The target is inosine-5'-monophosphate dehydrogenase from an unclassified Mesorhizobium, possibly just one domain of it.

Target sequence: MQVQEIMSRRTELVGPNTTIRDAARKMRADNLGALPVGENDRLVGMVTDRDIVMRGVAEERSAGNTTVREVMSEHVYWCFDDADITDAAKIMAKHQVRRLPVINHDKRLVGVIALADLGRTDEEAAKIALEGVSEATDDPRR

Starting minibinder: MKKKTKKELELDKMAPRLMREMLELEEEGILSSDDVSDLMYIMLKNDDQEKNIKEFKEAFEEYKKEFEENQ

Predicted starting complex, target first:
Amino acid sequence: MQVQEIMSRRTELVGPNTTIRDAARKMRADNLGALPVGENDRLVGMVTDRDIVMRGVAEERSAGNTTVREVMSEHVYWCFDDADITDAAKIMAKHQVRRLPVINHDKRLVGVIALADLGRTDEEAAKIALEGVSEATDDPRR
Amino acid sequence: MKKKTKKELELDKMAPRLMREMLELEEEGILSSDDVSDLMYIMLKNDDQEKNIKEFKEAFEEYKKEFEENQ
């Protein structure tokens, strides 16, 4: 089963100079916990609601003046649209991310795949991703 | 940049604490992802941080009460 068969195709990029207020507005409006960040037709990052909370609000930064670039994840992990969903699950597990931007072979963003998408569709792929993420950060009491 | 007042410094400390509590409640299943997205935007939507915190607290307590009533 390929990533493009189950991914979310609602792919609105934000620019790196987008304020965290505007990013949060878009996340709320679209019911998304993460937005791909693009610059000059290139994927340059990924910003999550947790990034905004932990790197913006928690560091007392202004919502109207702090940009996505200042809070986004510096390392971008992604997968191809024609990849097998187990490959996506392995990337999530290895890098402990719950969402991956999906690109095509022309380097264009075409979707986002999340751990929740795996859980609705393929129990084995979801198990791989969940076990990897849980193992690395797992506390016996968690 | 103008120096912050004592009140502004207190509000700056309160917002991070509230946002961390929100994330903890999401992790515990008390708040949904949609609740978190809404509350996060409420904290960020105005330049007036006191107004944001007031509105956040009101919505936050409402979401917690809804969870308790549906137990």

The structures here are computed rather than measured, so read every effect on binding as a prediction.

What happens with isoleucine in place of the binder's Met19, a first-helix residue that rests against the target's Val53 and Val57?

Result: The mutant underperforms the starting design in silico, and no reliable binding pose emerges. Both side chains are hydrophobic, so shape is the likely issue: methionine is long and flexible, while isoleucine branches close to the backbone.

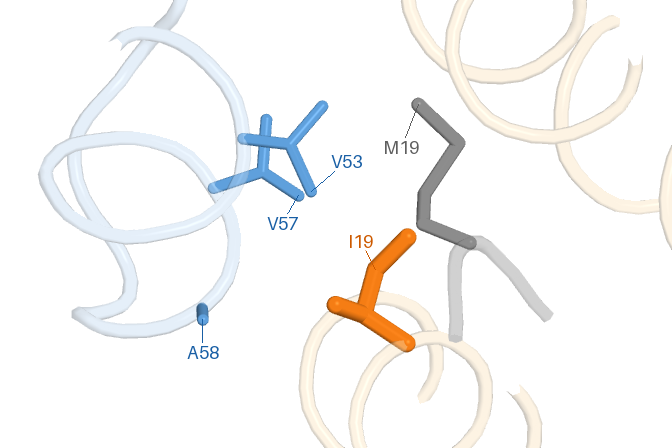
Isoleucine in place of Met19 near the target's Val53, Val57 and Ala58, with the old side chain gray, the new one orange and target residues blue. The close-ups each come from a single predicted structure, whose polar contacts are dashed; the text goes by what most predictions agree on, which may be fewer bonds.

How does isoleucine fare in place of Leu44? This second-helix leucine touches the target's Val57 and Ala63, and its backbone hydrogen-bonds to the target's Arg21.

Result: The predicted effect is about neutral, and the starting design stays. Isoleucine keeps the backbone bond but trades the target's Val57 for Ala24. The binder's Ser37 gains a hydrogen bond while its Tyr41 loses one, so the changes may simply cancel.

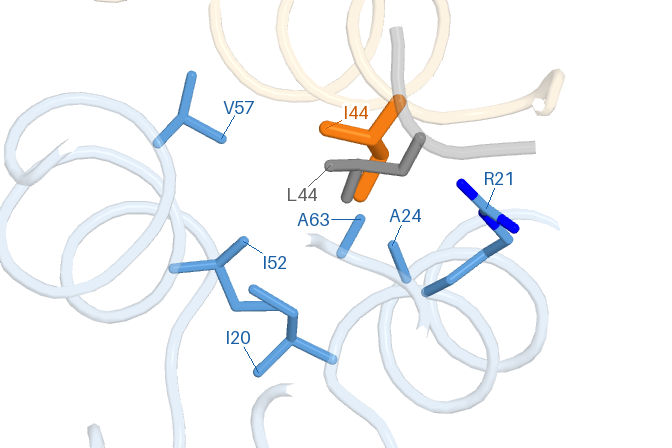
Isoleucine in place of Leu44, with the target's Arg21, Ala24, Val57 and Ala63.

What about isoleucine in place of Ser37, which only grazes the target's Arg28 and Leu32 from the second helix?

Result: This mutant outperforms the start in silico and becomes the current lead. Ile37 nestles against the target's Met27, Arg28, Leu32, Gly33 and Asp49, probably covering surface that serine was too small and polar to bury. The binder's Asp34 also gains a hydrogen bond to the target's Asn31, and Leu44 reaches the target's Ile20.

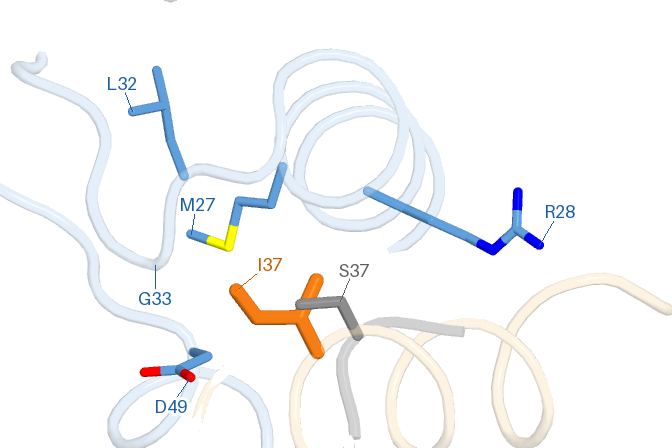
Isoleucine in place of Ser37 among the target's Met27, Arg28, Leu32, Gly33 and Asp49.

Pro16, in the binder's first helix, lies against the target's Ala58 and Glu60. What does tryptophan do in its place?

Result: The predicted effect is negative. Trp16 contacts the target's Met54 and Ala58, but the binder's Ile37 loses the target's Asp49, and Leu44 loses the target's Ile20 and Val57. The large ring may nudge the second helix out of its fit.

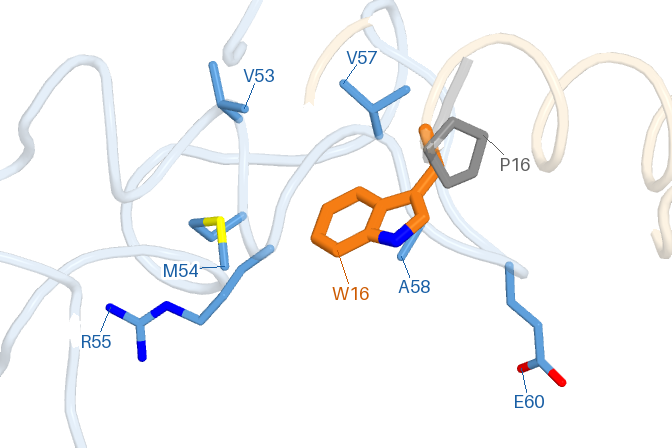
Tryptophan in place of Pro16 near the target's Met54, Ala58 and Glu60.

What comes of pairing isoleucine in place of Asp12 with methionine in place of Asp47? Asp12 only brushes the target's Glu60, while Asp47, in a binder loop, forms a salt bridge with the target's Arg21.

Result: The pair underperforms the current lead badly in silico, with no dependable pose. Methionine cannot make the salt bridge, a plausible cause, though this mutant cannot separate the two substitutions.

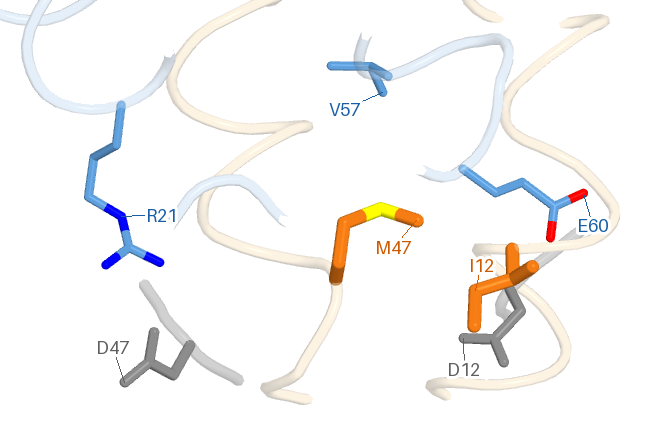
Isoleucine in place of Asp12 and methionine in place of Asp47, overlaid on the earlier design's pose with the target's Arg21, Val57 and Glu60.

And glutamate in place of Pro16, together with tyrosine in place of Asp47? The proline touches the target's Ala58 and Glu60, and the aspartate pairs with the target's Arg21.

Result: The predicted effect is strongly negative, and the binder's placement becomes uncertain. One substitution brings negative charge near the target's Glu60, and the other removes it from beside Arg21. Either could be responsible.

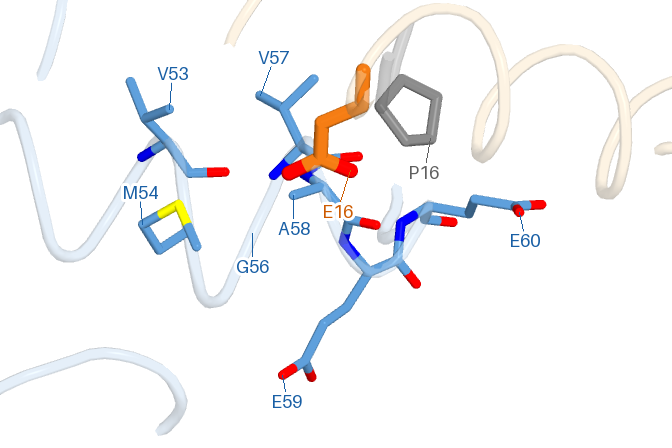
Glutamate in place of Pro16, overlaid on the earlier design's pose near the target's Ala58, Glu59 and Glu60.

How does the binder respond to tyrosine in place of Met19 plus asparagine in place of Asp38? Met19 sits on the target's Val53 and Val57, and Asp38 makes a salt bridge with the target's Arg28.

Result: In silico, the mutant falls far behind the current lead and has no convincing pose. A rigid ring may fit the valines poorly, and neutral asparagine gives up the charge pairing, but their separate contributions are unknown.

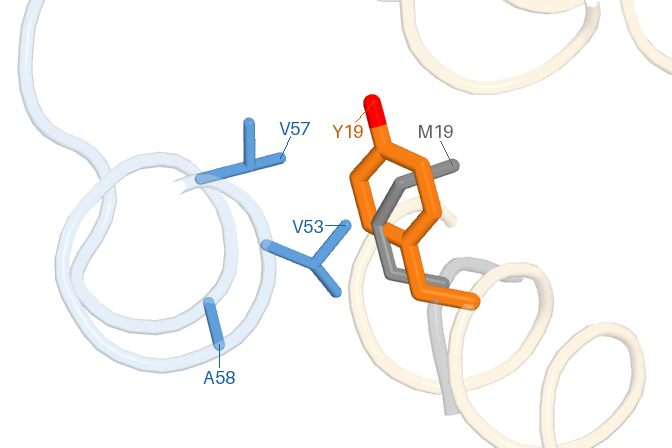
Tyrosine in place of Met19 beside the target's Val53, Val57 and Ala58.

What follows from alanine in place of Ile37, which contacts the target's Met27, Arg28, Leu32, Gly33 and Asp49?

Result: The predicted effect is large and negative. Ala37 hardly reaches the target's Met27 and Arg28, and the binder loses both Asp34's hydrogen bond and Met22's contact with the target's Val53. A lone methyl group seems too small for this patch.

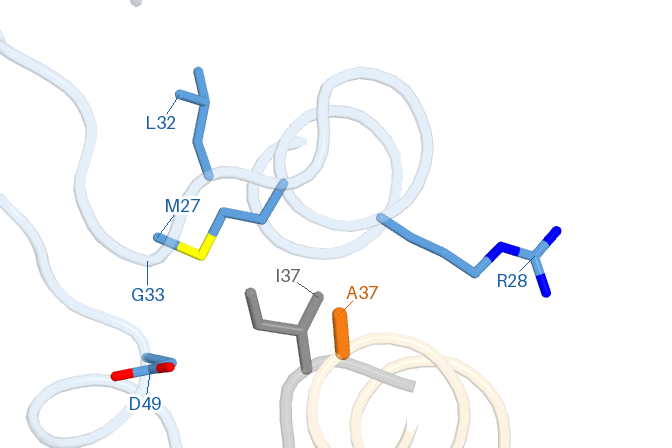
Alanine in place of Ile37, with the target's Met27, Arg28, Leu32, Gly33 and Asp49.

Met22, on the binder's first helix, leans on the target's Val53. How does tyrosine behave in its place?

Result: It underperforms by a wide margin in silico. Tyr22 makes only glancing contact with that valine, while the binder's Met40 picks up the target's Met27. The ring may be awkward to accommodate, but these modest contact changes do not explain so large a drop.

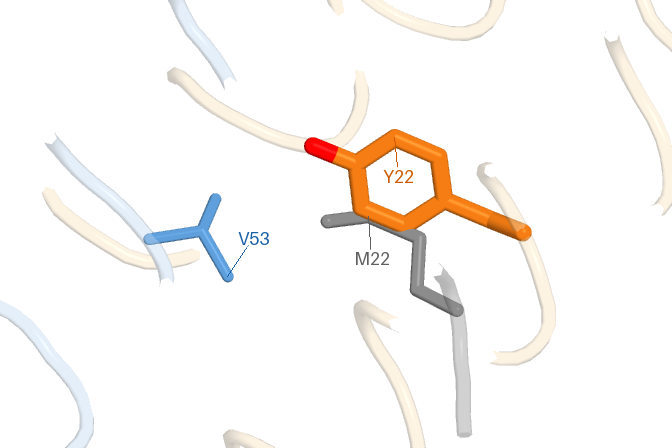
Tyrosine in place of Met22 next to the target's Val53.

What if the binder carries glutamine in place of Glu27 and tyrosine in place of Ile37? Glu27 forms a salt bridge with the target's Arg50, and Ile37 covers the patch around the target's Leu32.

Result: The predicted effect is sharply negative, leaving no trustworthy pose. The lost charge, an oversized ring at position 37, or both could account for it.

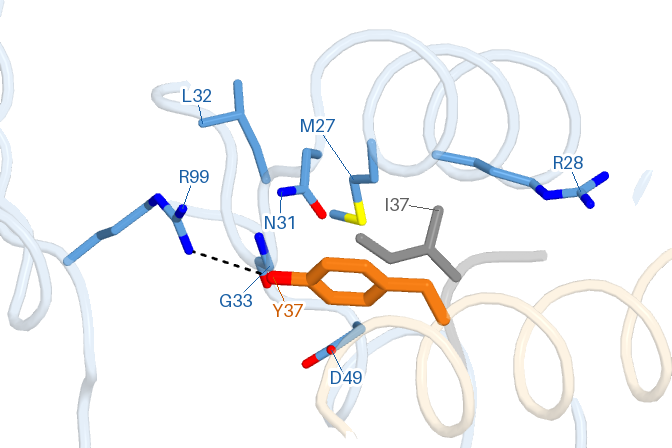
Tyrosine in place of Ile37 near the target's Met27, Arg28, Leu32 and Asp49.

What does aspartate do in place of Pro16, the binder residue touching the target's Ala58 and Glu60?

Result: This single substitution greatly underperforms in silico, and the complex cannot be modeled with confidence. Repulsion from the target's Glu60 is a likely reason, and would also fit the earlier mutant containing glutamate here.

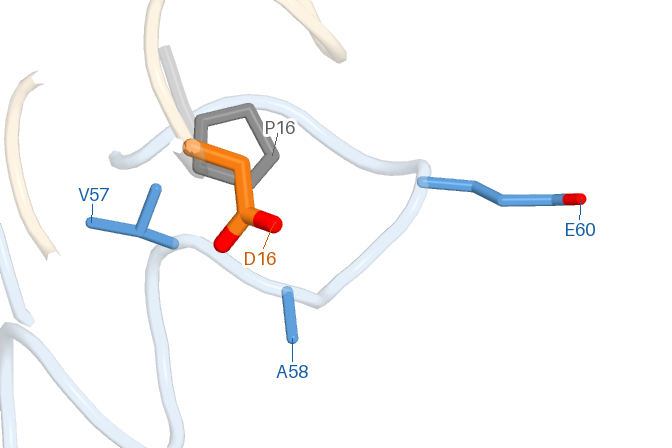
Aspartate in place of Pro16, with the target's Val57, Ala58 and Glu60.

How does phenylalanine in place of Met19 sit with the target's Val53 and Val57, the methionine's two partners?

Result: The predicted effect is heavily negative, with no well-defined pose. Isoleucine, tyrosine and phenylalanine have each appeared here in mutants that lose their placement, suggesting that the site needs a slender, flexible chain as well as hydrophobicity.

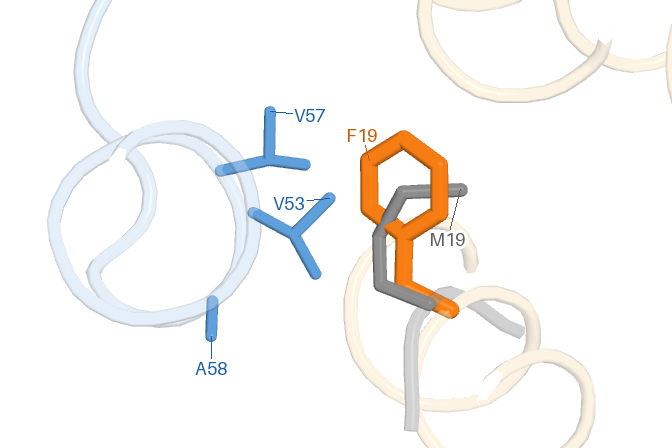
Phenylalanine in place of Met19 beside the target's Val53, Val57 and Ala58.

What happens when phenylalanine in place of Asp47, the salt-bridge partner of the target's Arg21, is the only substitution?

Result: The mutant underperforms severely in silico and again lacks a reliable pose. Changing this position alone is enough for a large drop, which points to the negative charge as an anchor. Both earlier double mutants that removed it agree.

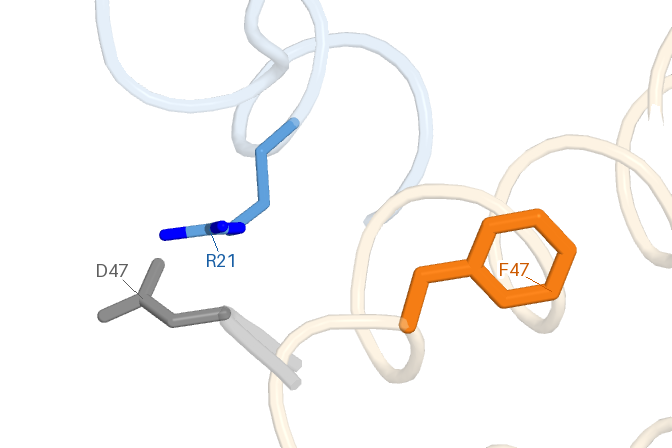
Phenylalanine in place of Asp47, overlaid on the earlier design's pose with the target's Arg21.

In the current lead, Leu44 contacts the target's Ile20, Val57 and Ala63, with a backbone hydrogen bond to Arg21. What does methionine do in its place?

Result: The predicted effect is positive, and Met44 joins Ile37 in the current lead. Methionine keeps all those contacts and adds the target's Ile52. Its longer, unbranched chain probably reaches deeper into this hydrophobic pocket than leucine or isoleucine can.

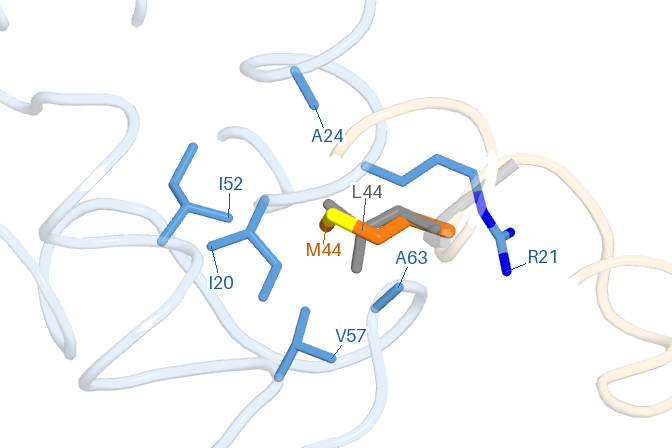
Methionine in place of Leu44 among the target's Ile20, Arg21, Ile52, Val57 and Ala63.

What about glutamate in place of Val36, a second-helix residue in faint contact with the target's Asp49?

Result: It underperforms the current lead in silico. Glu36 does press against that aspartate, but this brings two negative charges together, and their repulsion likely outweighs the added contact.

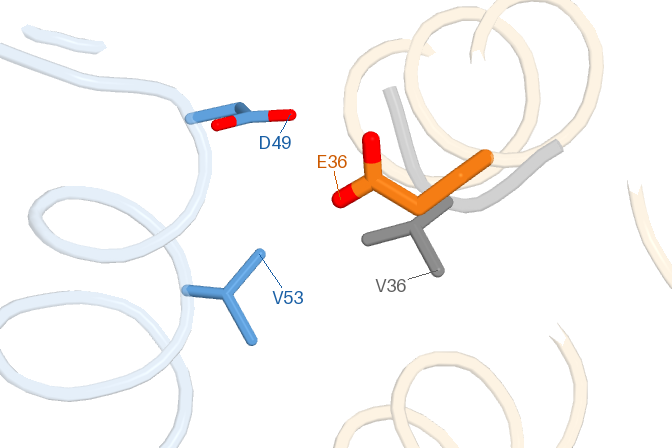
Glutamate in place of Val36 near the target's Asp49 and Val53.

Lys45, at the end of the binder's second helix, just skims the target's Arg21. How does leucine fare in its place?

Result: The predicted effect is negative. Leu45 touches the arginine just as lightly, so the contacts offer no explanation. A charged side chain may simply be better suited to a spot with so little to bury.

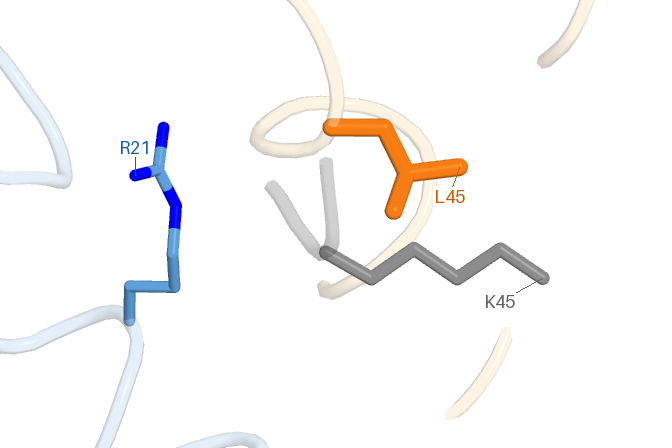
Leucine in place of Lys45 beside the target's Arg21.

What comes of aspartate in place of Ser33 combined with serine in place of Ile37? The binder's Ser33 has no consistent target contact, while Ile37 spans the target's Met27, Arg28, Leu32, Gly33 and Asp49.

Result: The pair underperforms dramatically in silico, and its pose is unresolved. Losing isoleucine's packing would fit the earlier serine and alanine comparisons, though the new negative charge may contribute too.

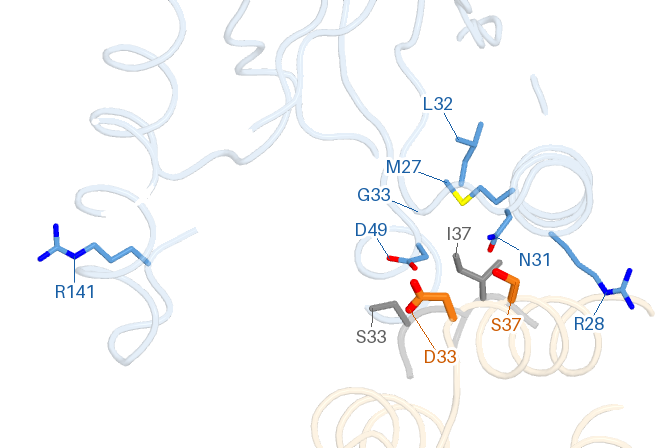
Aspartate in place of Ser33 and serine in place of Ile37, with the target's Met27, Arg28, Leu32 and Asp49.

How does the binder do with glycine in place of Pro16 and alanine in place of Met22? In the current lead, the proline touches the target's Ala58 and the methionine its Val53.

Result: The mutant outperforms the current lead in silico, and both substitutions are kept. Gly16 only grazes the target, Ala22 makes no lasting contact, and the pose shifts. The binder's Asp12, Lys13 and Met19 gain contacts with the target's Ser62, Glu60 and Ala58, respectively. Meanwhile, Ile37 lets go of the target's Met27 and Arg28, and Asp38 loses its salt bridge. Smaller side chains may let the first helix settle differently, but neither substitution can be credited alone.

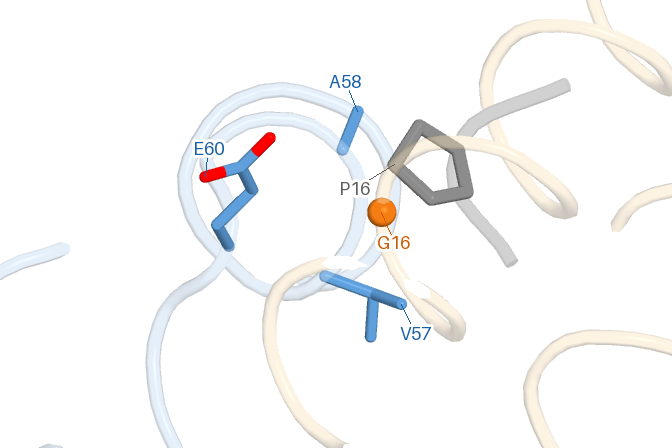
Glycine in place of Pro16 near the target's Val57, Ala58 and Glu60.

That mutant is the best design overall. Carrying Gly16, Ala22, Ile37 and Met44, it far outperforms the start in silico, and its interface is predicted with confidence.

Final sequence: MKKKTKKELELDKMAGRLMREALELEEEGILSSDDVIDLMYIMMKNDDQEKNIKEFKEAFEEYKKEFEENQ

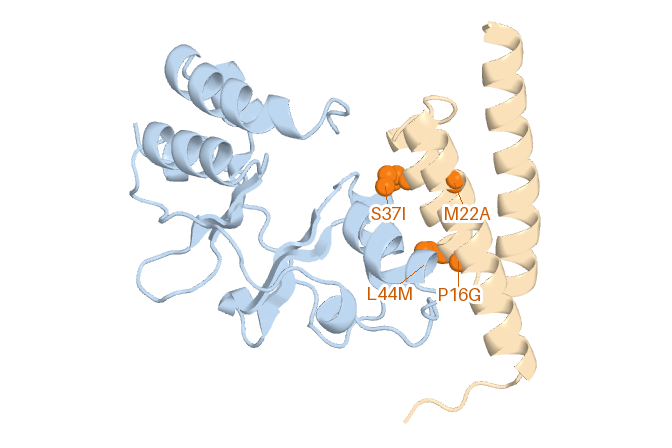
The final complex, with the target pale blue, the binder pale orange and the side chains that differ from the start as orange spheres.

So what does this target want from a binder? The predictions favor a hydrophobic center with well-matched shapes. That means methionine at binder position 19, against the target's Val53, Val57 and Ala58, and methionine at 44, by the target's Ile20 and Ala63. Isoleucine is favored over serine or alanine at 37, although in the final pose it packs only against the target's Asp49. The binder's Leu23, Met40 and Tyr41 also fill the modeled center, but were never substituted.

Around the edge, the predictions favor complementary charges. The best-supported is the binder's Asp47, which ends up pairing with the target's Arg21 and Arg25. The final model also pairs the binder's Glu26 with the target's Arg50, and the binder's Arg20 with the target's Glu60.

Small residues at binder positions 16 and 22 are favored, at least as a pair. The predictions argue against aromatic rings at 16, 19 and 22, acidic side chains at 16 and 36 near the target's Glu60 and Asp49, and hydrophobic replacements for the binder's Lys45 or Asp47.